The binder covered the exposed edge of a β-strand and a neighbouring, largely hydrophobic patch on its target, an archaeal rRNA small subunit methyltransferase F RNA-binding PUA-like domain-containing protein.

Target sequence: MNVLNILNSREKKNIGRLLEGQFGCKGVLEYEFFMNSKNRIFLLSKDAGKIDMEELRVNSLGMYFGEINDRELRLSIEGSQLIGPLAKKNVLELDDEQAARWMAGEDFEVETGLKGFALIKNREDFMGCGKIAGKKLLNHVPKERRA

Starting design, a 63-residue minibinder: NRAMMMAYRKAITTALELRKKIDDAKLQIIIDEEKGKVTLRVTTEGGTYEIIYPYPKDDEENQ

A model of the two together, with the target as the first chain:
């Protein structure tokens, strides 16, 4: 039995504060936020209108956006693609070799002053979210998404 | 399961309309695949209310 909680305004503001603190994103996303018992956040458009309800080909529970634990939000690959273009900080650009290692699921060292969660970018592509601990980039690419 | 997704969407549509009117209410969507139903549970200070959207199970739907 699956339970989804539809977040209220206060809870959405808390997500917004995490996004601003971690990535410098300002403004309100035009989505409703749903959270399951495992703290995974899913998005559905506020304007998910009747025009597509019967013809809608869907991900079953909306777009998986990320997972929240305490005061940290780890974005999914799709979440990073939504947030990345809006981010003002904590974007780590990888070259092509590093991006291949990232998509293969490797942890590796990077030269960076960044700390905590960073959006991973190669060329114009956002490829998820990684945690920087010292000089080590910790990989969170799900096993089933690895190349 | 298409029937489950249709019931889910009806529940979501109602929940989003309620969210516009009641910000403090706890709104839960509960999917019970064993019983073939989606429940919108609304919890306020005044009590808990449920709206149930039953659906046929997948192999029954494809008859």
């Amino acid at each position: 039995m699956n339970v989804l909680n539809i977040l209220n305004s206060r809870e959405k503001k808390n997500i917004g504060r995490l996004l601003e603190g971690q990535f410098g994103c300002k403004g309100v996303l035009e989505y409703e936020f749903f959270m399951n018992s495992k703290n995974r956040i899913f998005l559905l458009s506020k304007d998910a209108g009747k025009i597509d309800m019967e013809e809608l080909r869907v991900n079953s529970l909306g777009m998986y956006f990320g997972e929240i634990n305490d005061r940290e939000l780890r974005l999914s690959i799709e979440g990073s693609q939504l947030i990345g273009p809006l981010a003002k900080k904590n974007v780590l650009e990888l070259d092509d070799e590093q991006a291949a290692r990232w998509m293969a699921g490797e942890d590796f060292e990077v030269e960076t002053g960044l700390k905590g969660f960073a959006l991973i970018k190669n060329r114009e592509d956002f490829m998820g979210c990684g945690k920087i601990a010292g000089k080590k980039l910790l990989n969170h690419v799900p096993k089933e998404r690895r190349a | 399961n298409r029937a489950m997704m249709m019931a889910y969407r009806k529940a979501i549509t109602t929940a989003l309309e309620l969210r516009k009117k009641i910000d403090d209410a706890k709104l839960q969507i509960i999917i019970d695949e064993e019983k073939g139903k989606v429940t919108l549970r609304v919890t306020t200070e005044g009590g808990t209310y449920e709206i149930i959207y039953p659906y046929p199970k997948d192999d029954e739907e494809n008859q």

The binder's first strand ran along that edge, with L27, I29 and I31 making backbone hydrogen bonds to target I6, L4 and N2. Its first helix lay alongside, and the following loop reached target S9. Below, residues belong to the binder unless assigned to the target. All structures and effects on binding are a prediction model's presumably sensible guesses, and none was measured.

## Trial 1: R9K and R19H

Both mutations lay in the helix. R9 grazed target M53 and L56, while R19 hydrogen-bonded to the backbone of target I6 and L7 and rested against target N8. The variant was a poorer predicted binder. K9 gained a hydrogen bond to the backbone of target I51, but H19 only lay against target I6 and N8. Histidine probably lacked the reach to replace arginine's hydrogen bonds.

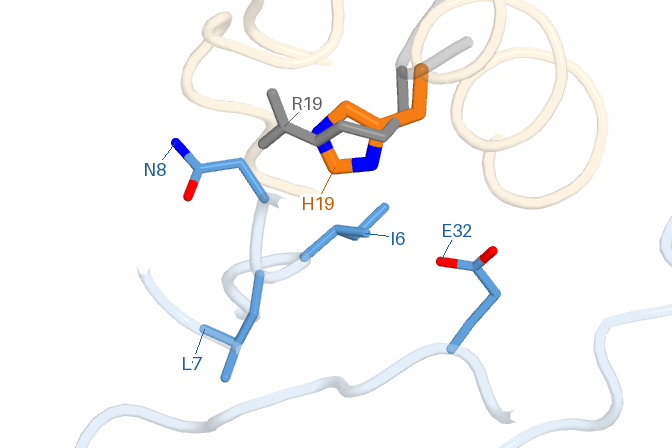
R19H near target I6, L7 and N8, with the old side chain gray, the new one orange and target residues blue. The close-ups each come from a single predicted structure, whose polar contacts are dashed; the text goes by what most predictions agree on, which may be fewer bonds.

## Trial 2: R9I and L27V

Isoleucine replaced the loosely engaged R9, and valine replaced L27, which lay against target I6. Predicted binding was essentially unchanged, and the starting design was kept. I9 settled against target M53 and L56, M5 and M6 reached target M53, and V27 preserved leucine's contacts. More hydrophobic contact did not automatically bring a gain.

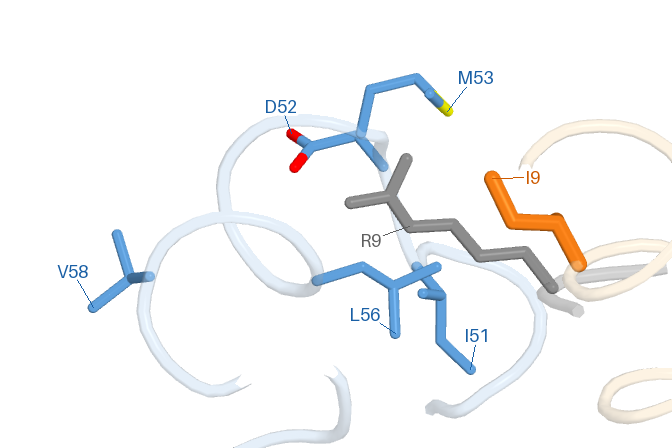
R9I beside target M53 and L56.

## Trial 3: R19E, I30K and I31V

This trial reversed the charge of R19 and altered two strand residues: I30, which covered target M1 and V3, and I31, which paired with target N2. It was predicted to impair binding severely, and no reliable complex emerged. Glutamate cannot donate arginine's hydrogen bonds and might be repelled by target E32, though the strand mutations may also have contributed.

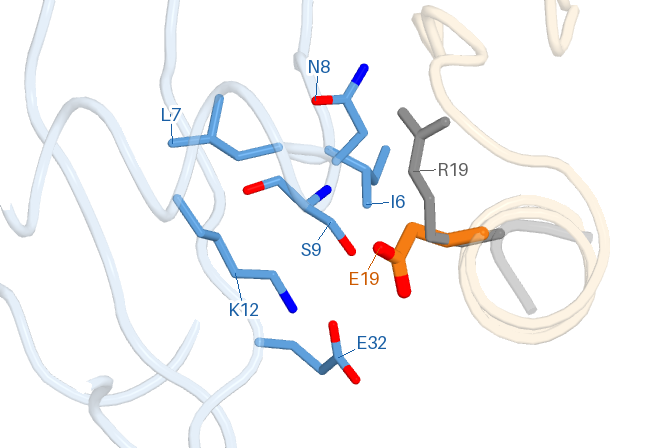
R19E near target I6, L7 and E32.

## Trial 4: L16G, I30V and I31E

L16 had rested on target E32, while I30 and I31 met the target's first three residues. Replacing them was computed to be unfavorable. V30 kept its contacts and E31 added a hydrogen bond to target N2, but G16 made no lasting contact and Y8 left target L4. Glycine removes a side chain and destabilizes helices, which may have outweighed the added bond.

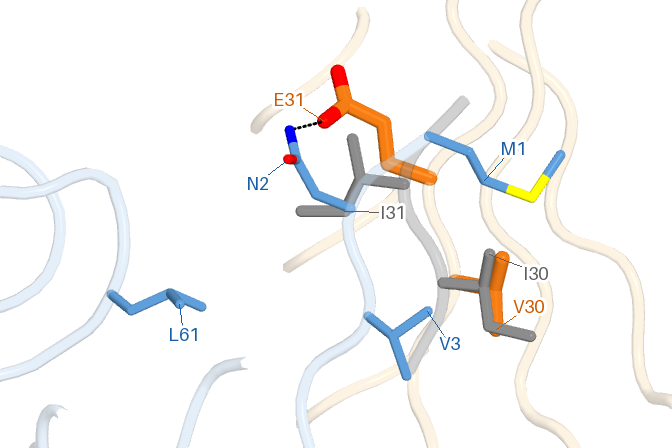
I30V and I31E beside target M1, N2 and V3.

## Trial 5: L16K, Q28I and I31H

Here L16, against target E32, and I31, paired with target N2, changed along with Q28, which touched target V3 and hydrogen-bonded to target N5. The result was a much poorer predicted binder whose placement was uncertain. Isoleucine cannot make glutamine's side-chain hydrogen bond, and lysine may suit the nearby target F34 and L44 poorly.

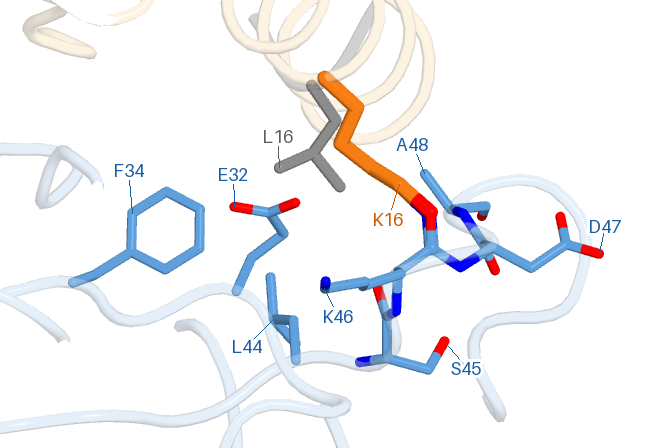
L16K near target E32, F34 and L44.

## Trial 6: R19V, L27Q and I29M

R19 had held the target backbone, and L27 and I29 had paired with target I6 and L4. The combination was computed to be strongly unfavorable, leaving no trustworthy contacts to inspect. Plausibly, target I6 lost support from two sides, since valine cannot supply arginine's hydrogen bonds and glutamine is a more polar neighbour than leucine.

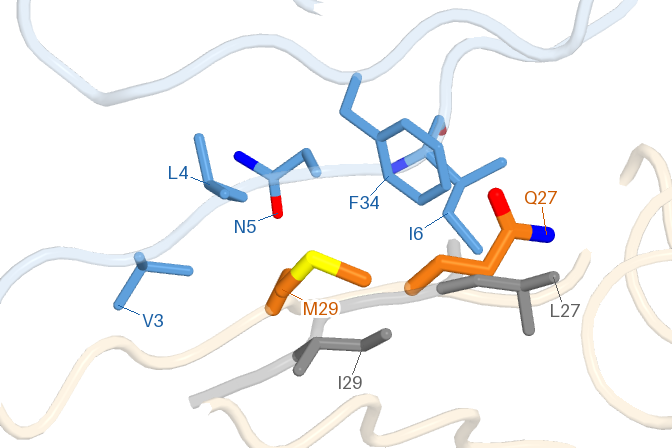
I29M and L27Q near target L4, N5 and I6.

## Trial 7: T13S, A15R and L16Q

Along the helix, T13 had no persistent partner, A15 brushed target I6, and L16 met target E32. These mutations were predicted to impair binding greatly, and the binder could not be placed reliably. Arginine may have crowded the space beside target I6, while glutamine made the helix face less hydrophobic.

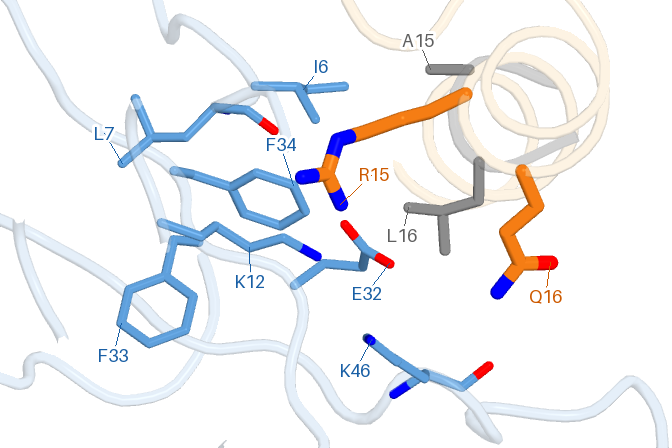
A15R and L16Q, laid onto the earlier design's pose, near target I6, E32 and F34.

## Trial 8: Y8K, R19Y and D32A

Y8 had lain against target L4 and L61, R19 had bonded to the target backbone, and D32 had touched target M1. Their replacement gave a far poorer predicted binder with no well-defined binding mode. Losing an aromatic contact at one end of the helix and arginine's bonds at the other could explain this.

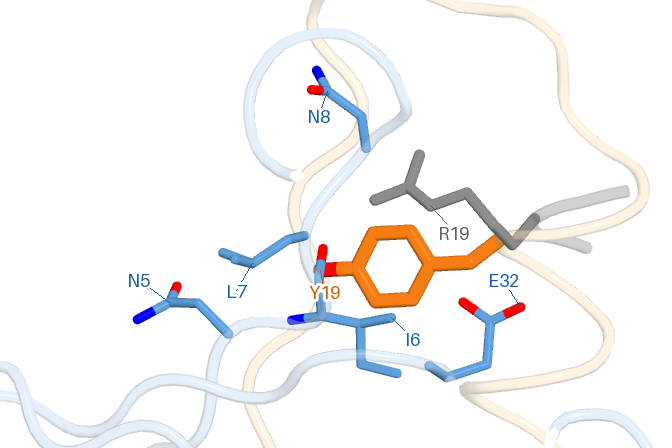
R19Y, superimposed on the earlier design's pose, near target I6, L7 and N8.

## Trial 9: I12M, L16S and I31Q

Three hydrophobic residues changed: I12, which skimmed target L44, L16 on target E32, and I31 opposite target N2. The set was computed to be highly unfavorable. No dependable complex was available to show why, but serine and glutamine may have removed nonpolar surface needed for the interface or the binder's own fold.

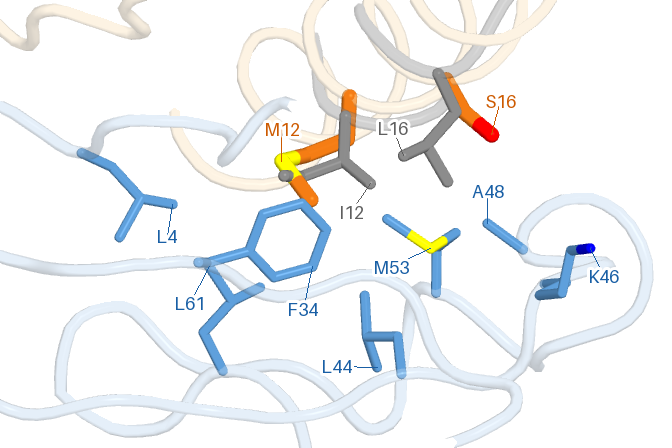
I12M and L16S near target L4, F34 and L44.

## Trial 10: A15L, D23G and I30M

The loop residue D23 had hydrogen-bonded to both the backbone and side chain of target S9. A15 sat lightly on target I6, and I30 covered target M1 and V3. Mutating all three was predicted to impair binding sharply, and the bound arrangement became uncertain. Glycine cannot reproduce aspartate's side-chain bonds, a likely cost, although the other mutations could share the blame.

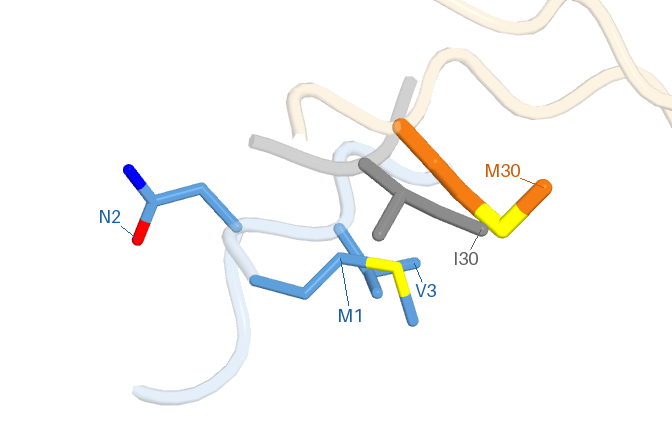
I30M beside target M1, N2 and V3.

## Trial 11: I12V, L16I and D23R

Two conservative swaps, at I12 near target L44 and L16 on target E32, accompanied a charge reversal at D23, the partner of target S9. This was a much poorer predicted binder, lacking a settled position. Target S9 lies at the start of a helix, where free backbone NH groups tend to welcome a carboxylate, so arginine was probably a poor match.

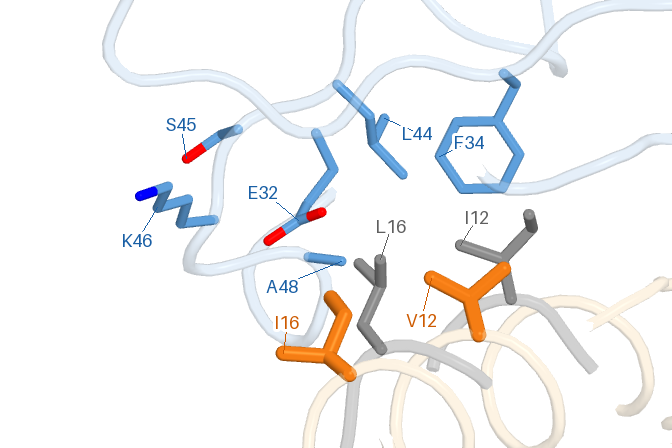
L16I and I12V near target E32, F34 and L44.

## Trial 12: R9A and D24E

R9 had only glancing contact with target M53 and L56, and D24 had no regular partner. The pair was predicted to improve binding and was carried forward in the new best design so far.

A9 just reached target M53, and E24 brushed target N8. Elsewhere, A15 closed onto target I6 and L16 onto target F34, while Y8 left target L61 and D32 left target M1. The benefit may have come from reseating the helix, but neither mutation was tested alone.

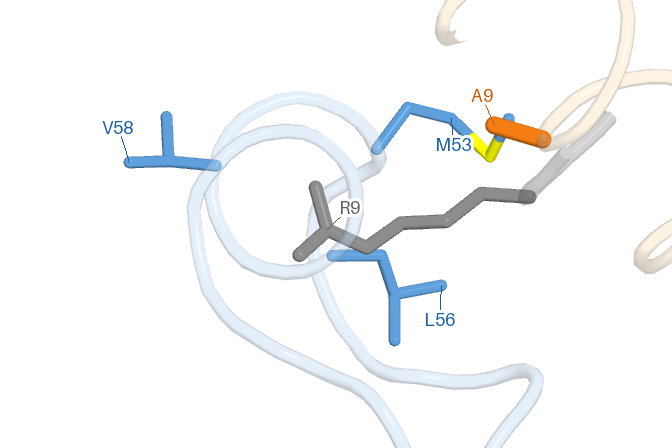
R9A near target M53, L56 and V58.

## Trial 13: L27N and I29T

In the best design so far, L27 and I29 paired with the target strand, and both side chains pressed against target I6. Making them polar was computed to be very unfavorable, with no credible complex. Backbone bonds remain possible with these residues, so the loss suggests that hydrophobic side chains supported the pairing or the binder's fold.

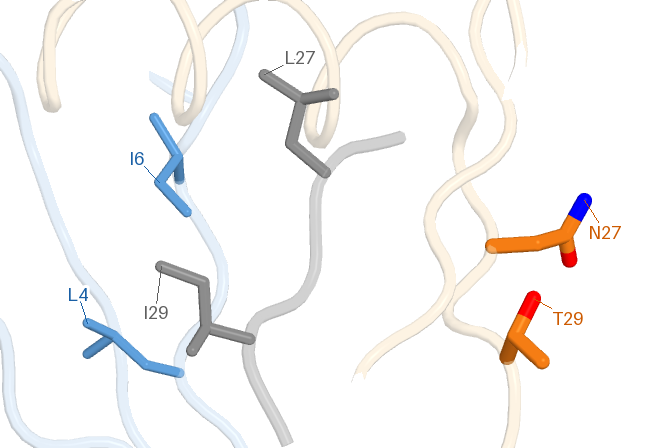
I29T and L27N, laid onto the earlier design's pose, beside target L4 and I6.

## Trial 14: Y8L, A9E and T13E

Y8 had rested on target L4, A9 had grazed target M53, and T13 had no stable contact. The mutations were computed to be roughly neutral and were not kept. E9 formed a salt bridge with target R57 and touched target M53 and L56, while E13 also met target M53. However, L8 merely skimmed target S60 and A15 slipped off target I6, so gains and losses may have cancelled.

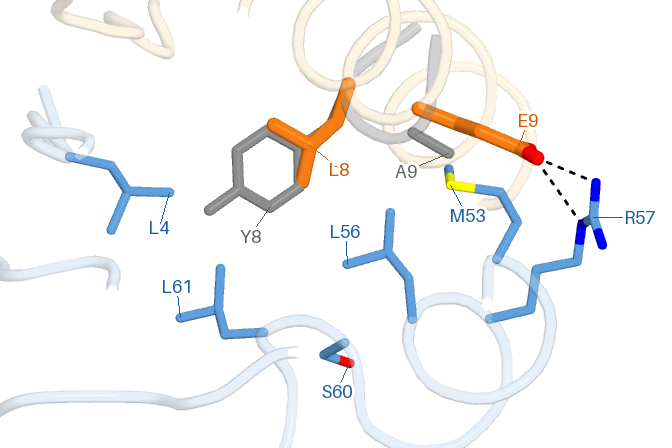
A9E and Y8L near target M53, R57 and S60.

## Trial 15: Y8D, K10R and I30V

Beforehand, Y8 contacted target L4, I30 contacted target V3, and K10 had no lasting partner. This variant was a poorer predicted binder. D8 made a salt bridge with target R57, R10 stayed unengaged, and V30 covered target M1 and V3. An exposed charge pair was perhaps inadequate compensation for tyrosine's ring, and aspartate also tends to weaken helices.

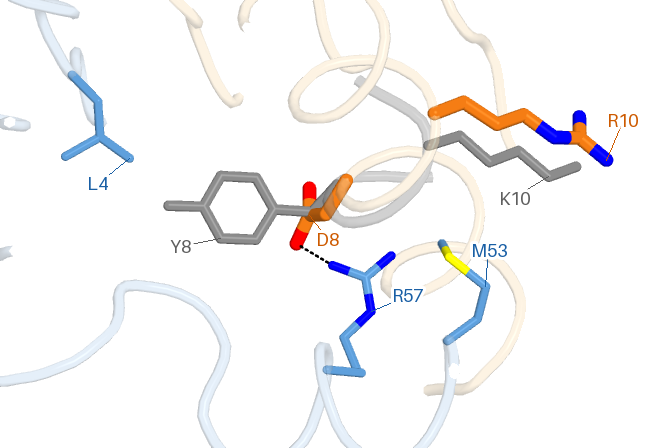
Y8D and K10R with target L4, M53 and R57.

## Trial 16: A9H, D23E and L27F

These mutations enlarged A9 near target M53, D23 on target S9, and L27 on target I6. They were predicted to impair binding substantially. H9 lay against target M53 and L56, and F27 maintained the pairing, but E23 lost the bonds to target S9. R19 gave up its bond to target I6, gaining a salt bridge with target E32 but nearing the positive target K12. The larger residues at 23 and 27 may have displaced this end of the interface.

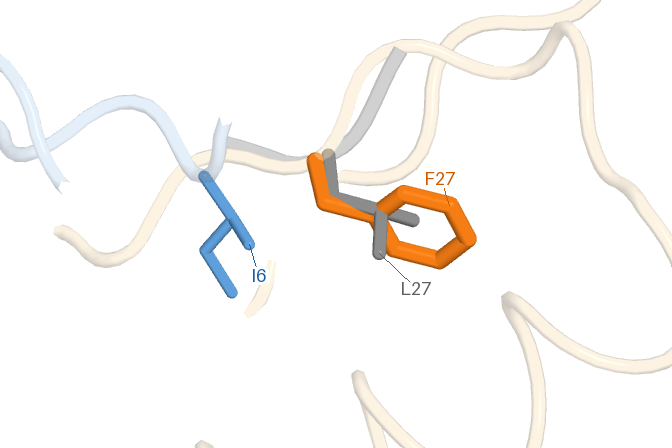
L27F beside target I6.

## Trial 17: R19F and I29V

R19 had bonded to the backbone of target I6 and L7, while I29 paired with target L4 and touched target I6. The variant was a far poorer predicted binder. F19 covered target I6, L7 and N8 without hydrogen bonding. V29 kept the pairing but no longer reached target I6, and D23 sat less closely on target S9. Covering the same surface apparently could not replace arginine's bonds, though the shorter valine may also have mattered.

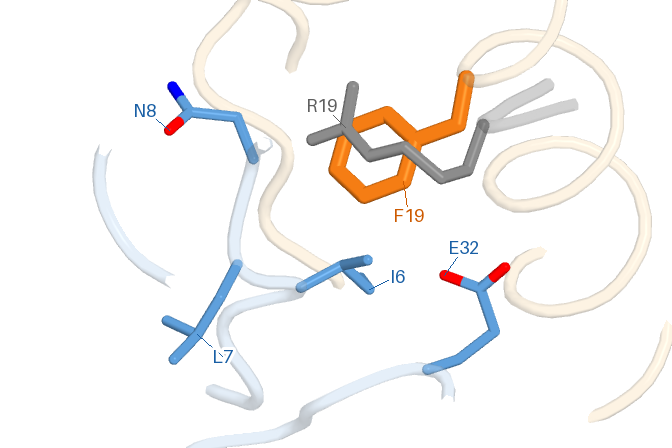
R19F near target I6, L7 and N8.

## Trial 18: D23N and L27Y

This trial neutralized D23, the partner of target S9, and put a ring in place of L27 on target I6. It was computed to be strongly unfavorable. Y27 preserved the pairing, but N23 only brushed target N8 and S9. R19 lost its bond to target I6 and approached target K12. A15 and L16 left target I6 and F34, although M5 and Y8 reached target S60 and L61. As in trial 16, losing aspartate, adding a ring, or both probably shifted the binder.

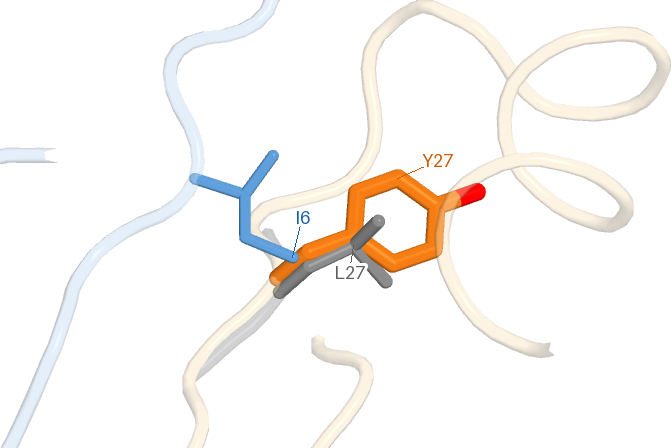
L27Y beside target I6.

## Trial 19: M6L, T13E and K21A

None of the helix residues M6, T13 and K21 had a consistent target contact. Mutating them gave a better predicted binder, and all three changes were kept. L6 met target M53, E13 lay against target I51 and hydrogen-bonded to its backbone, and A21 remained unengaged. M5 reached target V58, while Y8 traded target L4 for contact with target L56 and a hydrogen bond to the backbone of target N59. Broader engagement of the helix probably helped, but T13E had also appeared in neutral trial 14 and cannot take sole credit.

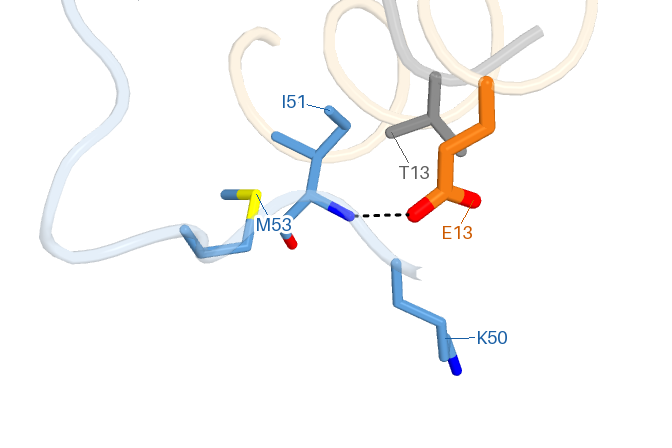
T13E near target K50, I51 and M53.

## The resulting design

The best design overall came from trial 19 and carried M6L, R9A, T13E, K21A and D24E. It was a far better predicted binder than the start, with a confidently modelled interface.

Final sequence: NRAMMLAYAKAIETALELRKAIDEAKLQIIIDEEKGKVTLRVTTEGGTYEIIYPYPKDDEENQ

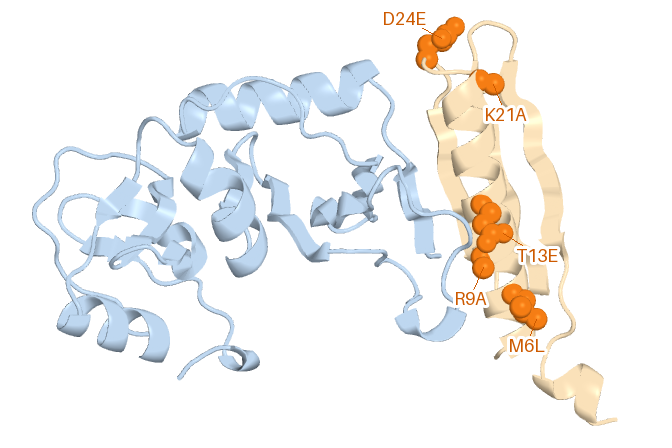
The whole final complex, with the target pale blue, the binder pale orange and side chains that differ from the start as orange spheres.

## What this target wants from a binder

The predictions favored a strand paired with target N2, L4 and I6 through binder positions 31, 29 and 27. Leucine at 27 and isoleucine at 29 supplied aliphatic cover for target I6, while Q28 bonded to target N5 and I30 covered target M1 and V3. Beside the strand, they favored two precise polar contacts: arginine at 19 for the backbone of target I6 and L7, and aspartate at 23 for target S9. Every variant that replaced either was a poorer predicted binder, although each also carried other mutations.

On the helix, the favored face was mostly nonpolar. I12 sat among target L4, I51, L56 and L61, the small A15 fitted against target I6, and L16 rested on target E32 and F34. M5, L6, Y8, A9 and E13 extended the interface across the target stretch from I51 to N59, with position 9 tolerating quite different side chains.

The predictions argued against combinations that put polar or aromatic residues at 27, replaced L16 or I29, or placed a charge at 8. An added salt bridge or hydrogen bond did not rescue variants that lost established contacts. The predicted gains came from keeping the central contacts and changing positions that had touched the target lightly or not at all.